The starting design was a 63-residue minibinder against the dTTP/UTP pyrophosphatase of Clostridium novyi.

Target sequence: MKVILASASERRQELLKRIIDDFEIIVSDFDESTVKFNGDFSVYVQELAKGKAESVAKDIKEDAIVIGCDTIVAFNGKVLGKPKDETHAFNMLKALSGNVHSVYSGIAVLDTKNNNISTESVCTNVKFSTITNEKINKYISTKEPMDKAGAYGIQGLGGVFVEEINGDYYNVVGLPLNRLYKIFGDMGVNL

Starting binder sequence: ERERVAGMTREEAAAELAEIARERVSSPEGRQRAIDVIEAAISLDFEDPYEFYEFGLGAIRSQ

Predicted complex (target, then binder):
């Protein structure tokens, strides 16, 4: 059984090792701009994950399991992406400060043998403590926010902002391990 | 309302939303959280002025 992770994310690679001993990485060239956000975060992340998995799978000539994943931060009806610059990062963190936001991941698991695909979404609610402007600026100076949705990483230095979570922690990191493990079981993927 | 808001600068809309927060949110702490969100949102990406205004109302309602 060949397993392929369609992601360049180092965090997803590390997390997947907790389920699968051996897998390949093939970075997706899927154009995410072809997926429109229509107000449904769950549908949006599933379409993105599906697009990534399908984009990689189209060139695979052997039997394989292809995994696509996408993770977003949702706040007050809006998708918060990666900050464009430090001012944008500051204002994202200021908006999240003292409030609850949601992290959605989409998972797509595609079996190339029969072209069956399973898609699911996972939502975790995250509460930030109130964060002073001084602490926000100090965090931004580490550069950790700049490549992360919502301008923070729970697994890193941004973990100090997280007061409470309701849901899957690994979803917030970037790969919902529990749900992925269940999908593998349902598809008969031998772990 | 969409037309009225379309004629506002983002700063004008934020000032009006801040007044709404002061009127509708009873908790001083909740008022400040809503106002902070609205002010932070001035620099975030929105397609049009009404999207920004609705975002601000959402911040108020969540308190």
């Amino acid at each position: 059984m060949k397993v392929i992770l369609a992601s360049a994310s180092e965090r997803r690679q590390e997390l997947l090792k907790r389920i699968i001993d051996d897998f390949e990485i093939i970075v997706s060239d899927f154009d995410e701009s072809t997926v429109k956000f229509n107000g449904d975060f769950s549908v949006y992340v599933q379409e993105l994950a599906k697009g990534k998995a399908e984009s990689v799978a189209k060139d695979i000539k052997e039997d394989a399991i292809v995994i696509g994943c996408d993770t977003i931060v949702a706040f007050n009806g809006k998708v918060l992406g990666k900050p464009k610059d430090e001012t944008h990062a500051f204002n994202m963190l200021k908006a999240l400060s003292g409030n609850v936001h949601s992290v959605y991941s989409g998972i797509a698991v595609l079996d190339t043998k029969n072209n069956n695909i399973s898609t699911e979404s996972v939502c975790t609610n995250v509460k930030f403590s109130t964060i002073t402007n001084e602490k926000i600026n100090k965090y931004i100076s580490t550069k950790e926010p700049m490549d992360k949705a919502g301008a923070y990483g729970i697994q890193g230095l941004g973990g100090v902002f997280v007061e409470e979570i309701n849901g899957d922690y690994y979803n917030v990191v970037g790969l919902p391990l529990n749900r992925l493990y269940k999908i593998f079981g349902d598809m008969g993927v031998n772990l | 309302e969409r037309e009225r808001v379309a004629g506002m600068t983002r700063e004008e809309a934020a000032a009006e939303l801040a007044e709404i927060a002061r009127e509708r949110v009873s908790s001083p702490e909740g008022r400040q959280r809503a106002i902070d969100v609205i002010e932070a949102a001035i620099s975030l990406d929105f397609e049009d002025p009404y999207e920004f205004y609705e975002f601000g109302l959402g911040a108020i309602r969540s308190q």

The binder sat on the target through its third and fourth helices and the loop between them. On the third helix, Asp36, Val37, Ala40 and Ser43 lay along a target helix bearing Asn91, Lys94 and Ala95, while Arg33 touched target Gly98. Loop residues Asp45 and Phe46, with Glu51 and Phe55 of the fourth helix, gathered around target Lys78, and Phe55 also covered target Phe75 and Asn76. All structures and binding changes were computed, and none was measured in the lab. Each variant was compared with the parent sequence, meaning the best design up to that point.

As I read the prediction, Phe46Ala was a large loss for binding. The loop phenylalanine had rested against target Lys78, and with alanine there the binder had no reliable placement. A methyl group probably could not replace the ring as cover for the lysine's long hydrocarbon stem.

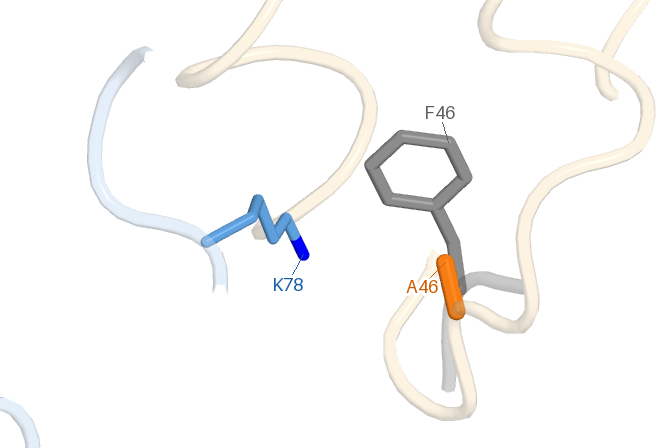
Phe46Ala beside target Lys78, with the old side chain gray, the new one orange and target residues blue. Each close-up shows one of several predicted models, with close polar atoms joined by dashes; the text counts only contacts that most of the models share.

For predicted binding to the target, Ala59Phe was beneficial. The alanine, on the fourth helix, had only grazed target Asn76, whereas phenylalanine lay against Phe75, Asn76 and Asn99. The ring appeared to fill unused space beside the target's own aromatic residue. This variant became the parent sequence.

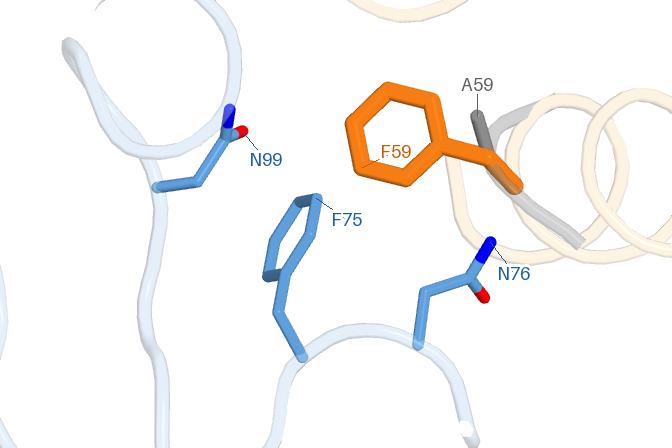
Ala59Phe with target Phe75, Asn76 and Asn99.

The modelled interaction between the target and the Leu44Thr + Glu51Pro variant suffered severely. No dependable complex emerged, although loop residue Leu44 had only brushed target Lys78, Leu80, His88 and Met92, and Glu51 by now scarcely reached Lys78. Threonine offered less nonpolar surface and proline may have distorted the fourth helix, but their effects could not be separated.

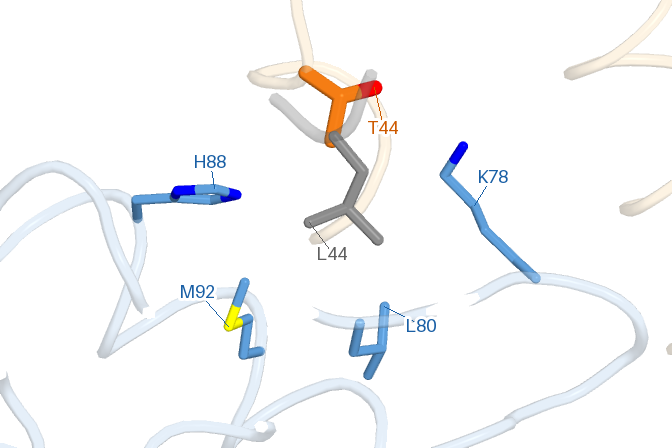
Leu44Thr, laid onto the parent pose, with target Lys78, Leu80, His88 and Met92.

Engineered into the parent sequence, the Asp45Trp mutation was predicted to loosen binding. Aspartate had made a backbone hydrogen bond to target Lys78 and a salt bridge with Lys84. Tryptophan instead leaned on Lys78 and Leu80 and hydrogen-bonded to the backbone of Val79. Binder Leu44 gained contact with target His88, Asn91 and Met92, but binder Phe55 lost target Phe75. The added packing apparently did not repay what was given up.

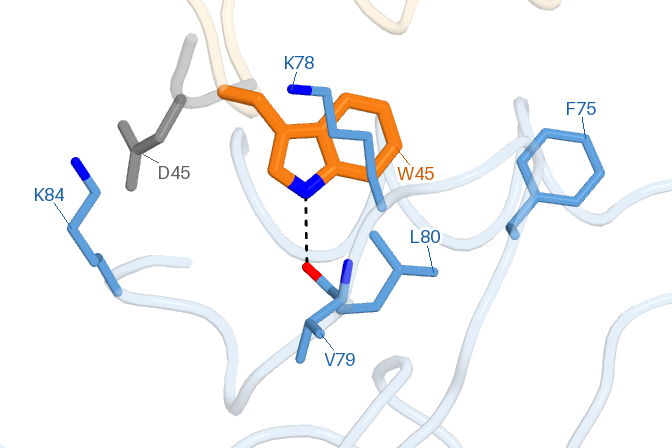
Asp45Trp with target Phe75, Lys78, Val79, Leu80 and Lys84.

By my reading, Ser43Thr + Phe55Leu was a large predicted loss for binding. Ser43 had hydrogen-bonded to target Asn91, while Phe55 had covered target Phe75, Asn76 and Lys78 and made a backbone hydrogen bond to Asn76. The variant could not be placed with confidence. Losing the broad ring was a plausible cause, though threonine's extra methyl could also have interfered.

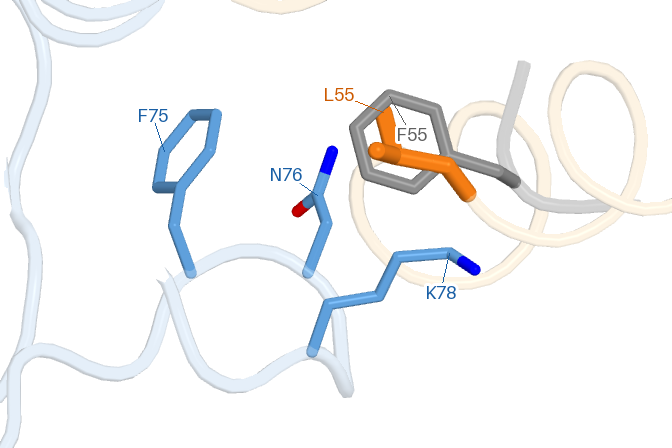
Phe55Leu with target Phe75, Asn76 and Lys78.

For binding as computed, Phe46Pro was very harmful. The ring on target Lys78 was removed again, and again the binder's position became uncertain. Proline also constrains the backbone, but the similar result with alanine suggested that the missing phenylalanine was explanation enough.

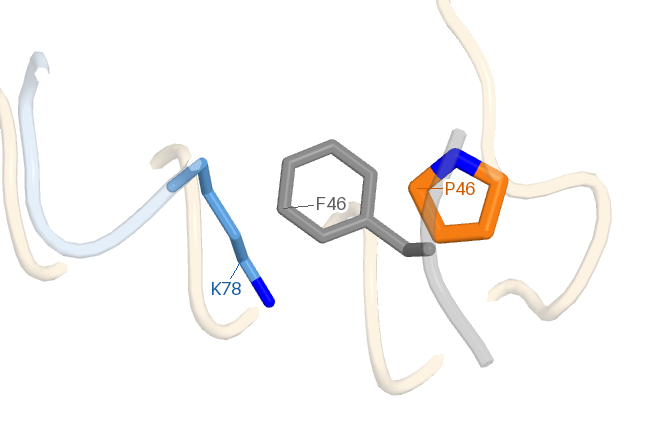
Phe46Pro beside target Lys78.

The predicted interaction between the target and the Ser43Leu + Phe59Tyr variant benefited. Leucine gave up the hydrogen bond to target Asn91 but still packed against it. Tyrosine kept the ring's contacts with target Phe75, Asn76 and Asn99, adding a hydrogen bond to Asn99 and a backbone one to Asn76. Binder Leu44 also settled against target Asn91 and Met92. Either mutation could have contributed, and both entered the parent sequence.

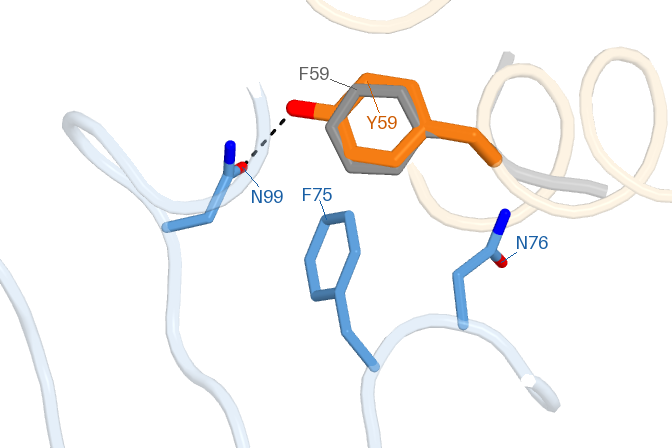
Phe59Tyr with target Phe75, Asn76 and Asn99.

Introduced into this parent, Asp45Asn sharply loosened modelled binding. Asparagine kept the backbone hydrogen bond to target Lys78 but lost the salt bridge with Lys84, while binder Glu51 regained its bridge to Lys78. Together with the tryptophan result, this suggested that negative charge mattered near these lysines. The contacts did not explain why the subtler mutation cost more.

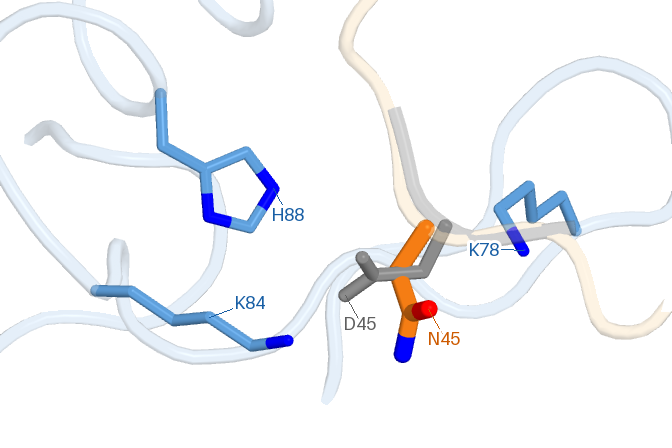
Asp45Asn with target Lys78, Lys84 and His88.

As I saw it, Leu43Ser was a loss for predicted binding. Serine restored the hydrogen bond to target Asn91, but binder Leu44 slipped away from target Met92. In this background leucine was the better residue, perhaps because it helped seat its neighbor.

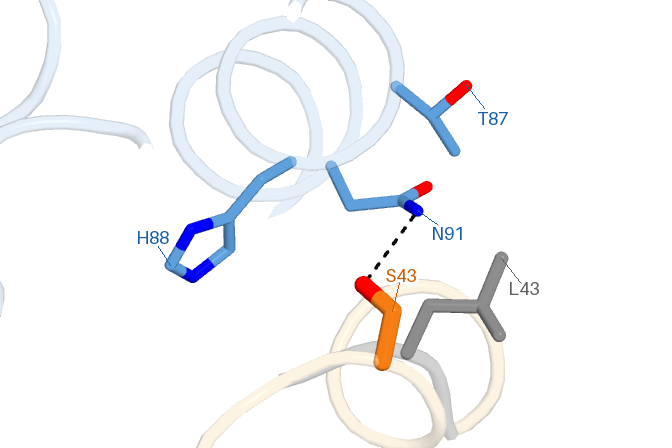
Leu43Ser with target Thr87, His88 and Asn91.

For expected binding to the target, Ala40Ser was harmful. Both residues sat against target Asn91, Lys94 and Ala95, so the contacts alone gave no explanation. Possibly the hydroxyl was partly buried between the helices without a partner, or serine made the binder's helix less stable.

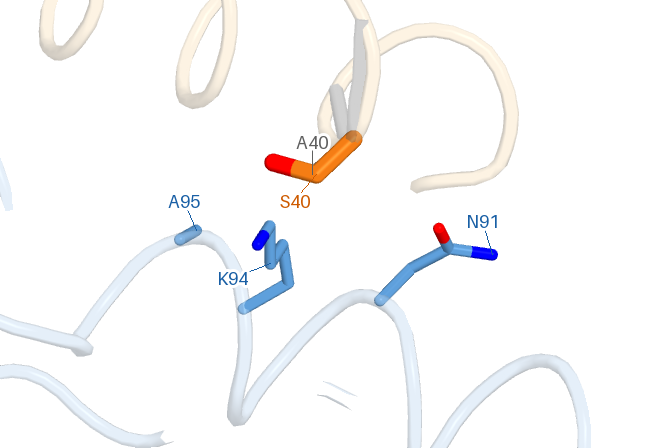
Ala40Ser with target Asn91, Lys94 and Ala95.

The computed interaction between the target and the Ala40Arg + Phe55Leu variant suffered badly, and no trustworthy arrangement was found. Arginine put a long, positive side chain where alanine had fitted beside target Lys94 and Ala95, while leucine removed the ring from target Phe75, Asn76 and Lys78. Either change might have been enough.

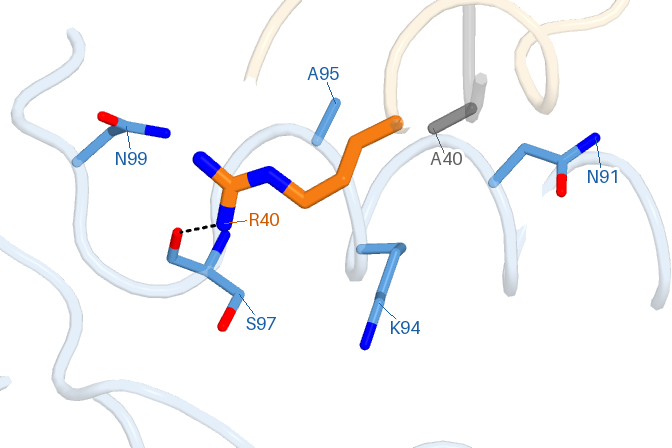
Ala40Arg with target Asn91, Lys94, Ala95, Ser97 and Asn99.

Built into the parent sequence, Ala40Phe + Phe55Met was predicted to loosen binding greatly. The binder had no well-defined seat. A ring at position 40 probably crowded the target helix around Asn91 and Ala95, and flexible methionine may have been a poor substitute for the flat ring against target Phe75. Neither effect was isolated.

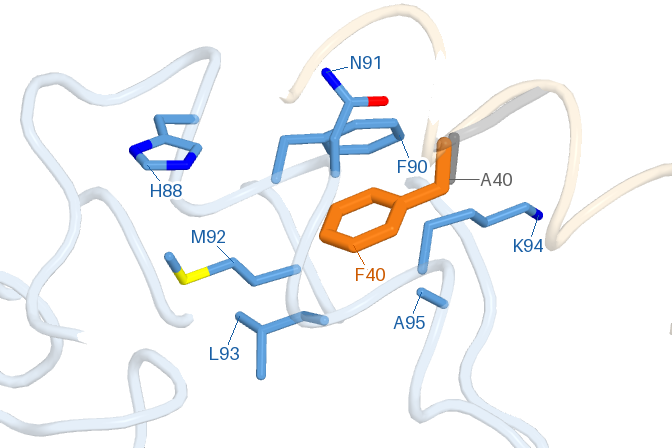
Ala40Phe, laid onto the parent pose, with the target helix from His88 to Ala95.

In my reading of the prediction, Leu44Lys + Glu51Leu was a large loss for binding. Leu44 had lain against target Asn91 and Met92, Glu51 had hardly touched target Lys78, and the variant's placement was unreliable. Lysine brought a charge to a largely nonpolar patch, and together the mutations made the binder more positive beside a lysine-rich surface. Both effects were plausibly unfavorable.

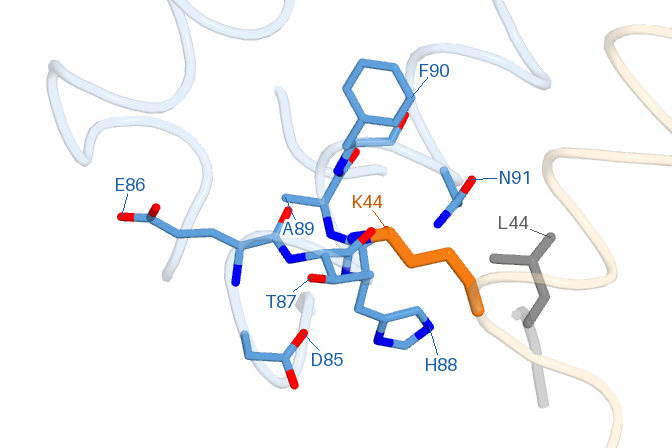
Leu44Lys, laid onto the parent pose, with the target stretch from Asp85 to Asn91.

For modelled binding, Arg33Lys + Phe55Pro was very harmful. Arg33 had only skimmed target Ser97, Gly98 and Asn99, and lysine kept its charge. Proline removed the ring from target Phe75, Asn76 and Lys78 and could disrupt the fourth helix. It seemed the likelier reason that no convincing complex formed, though it was not tested alone.

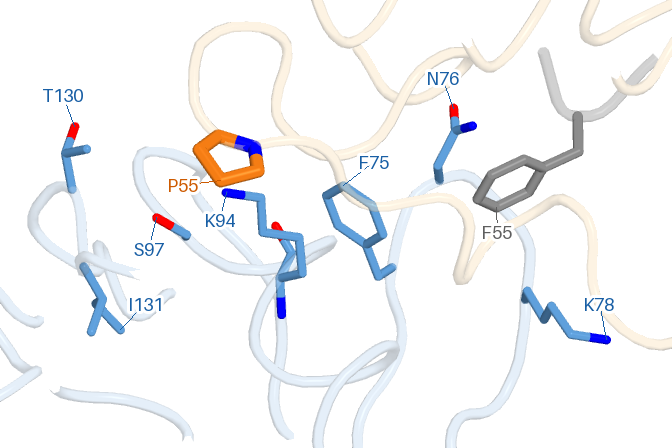
Phe55Pro, laid onto the parent pose, with target residues including Phe75, Asn76 and Lys78.

The predicted interaction between the target and the Leu43Ser + Leu44Phe variant benefited. Serine recovered its hydrogen bond to target Asn91. Where Leu44 had reached Asn91 and Met92, phenylalanine also engaged target Lys78, Leu80, His88 and Ala95, although binder Ala40 lost touch with Lys94. Because Leu43Ser alone had been unfavorable, the gain pointed to Phe44, which appeared to fill the space between the target's strand and helix. Both mutations were carried into the parent sequence.

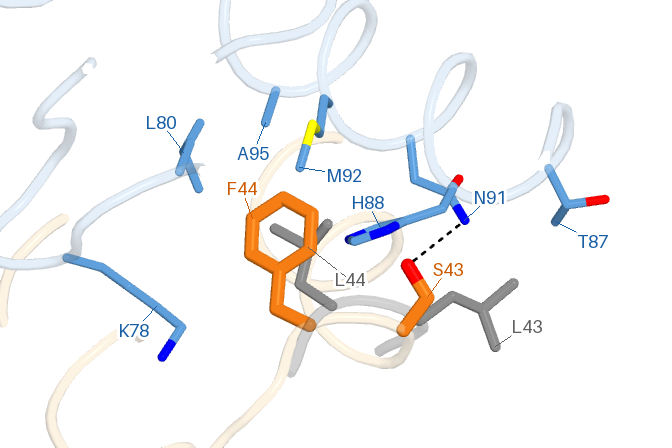
Leu43Ser + Leu44Phe with target Lys78, Leu80, Thr87, His88, Asn91, Met92 and Ala95.

Engineered into that parent, Arg33Gln + Phe55Thr greatly loosened predicted binding. Arg33 had rested on target Gly98 and Phe55 on target Phe75, Asn76 and Lys78, and without them the binder's position was unresolved. Small, polar threonine probably could not cover the ring's patch, though losing arginine's reach and charge may have contributed.

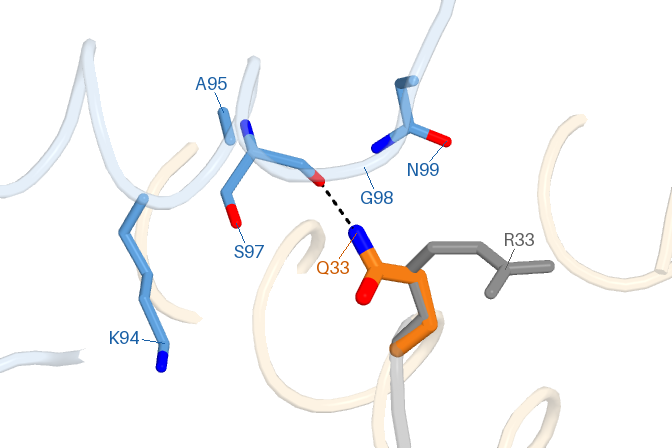
Arg33Gln with target Lys94, Ala95, Ser97, Gly98 and Asn99.

The best design overall was the Leu43Ser + Leu44Phe variant. With position 43 back to serine, it differed from the start only by Leu44Phe + Ala59Tyr. It had a confidently modelled interface and far better predicted binding than the starting design.

Final binder sequence: ERERVAGMTREEAAAELAEIARERVSSPEGRQRAIDVIEAAISFDFEDPYEFYEFGLGYIRSQ

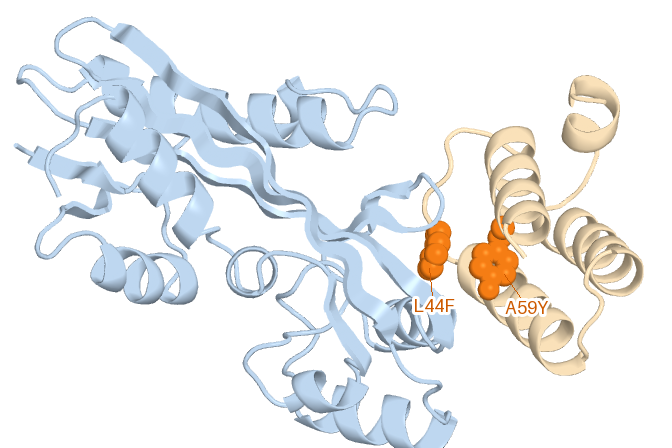
The final complex, with the target pale blue, the binder pale orange and the side chains that differ from the start as orange spheres.

Taken together, the predictions favored aromatic side chains at the heart of the interface: binder Phe44 among target Leu80, His88 and Met92, Phe46 on target Lys78, and a ring at position 59 beside target Phe75, where tyrosine could also hydrogen-bond to Asn99. They favored keeping Phe55 too, although it was only ever replaced alongside another mutation. Against the target helix, binder position 40 did best as alanine. Position 43 was better as leucine when next to Leu44, while serine served alongside Phe44. Aspartate was preferred at position 45, though its salt bridge to target Lys84 was absent from the final model and so may not have been the whole reason.

The predictions argued against removing the ring at binder position 46, neutralizing Asp45 or adding a hydroxyl at position 40. On the weaker evidence of paired mutations, they also disfavored bulk at 40, polar or charged residues at 44, nonaromatic residues at 55 and proline in the fourth helix.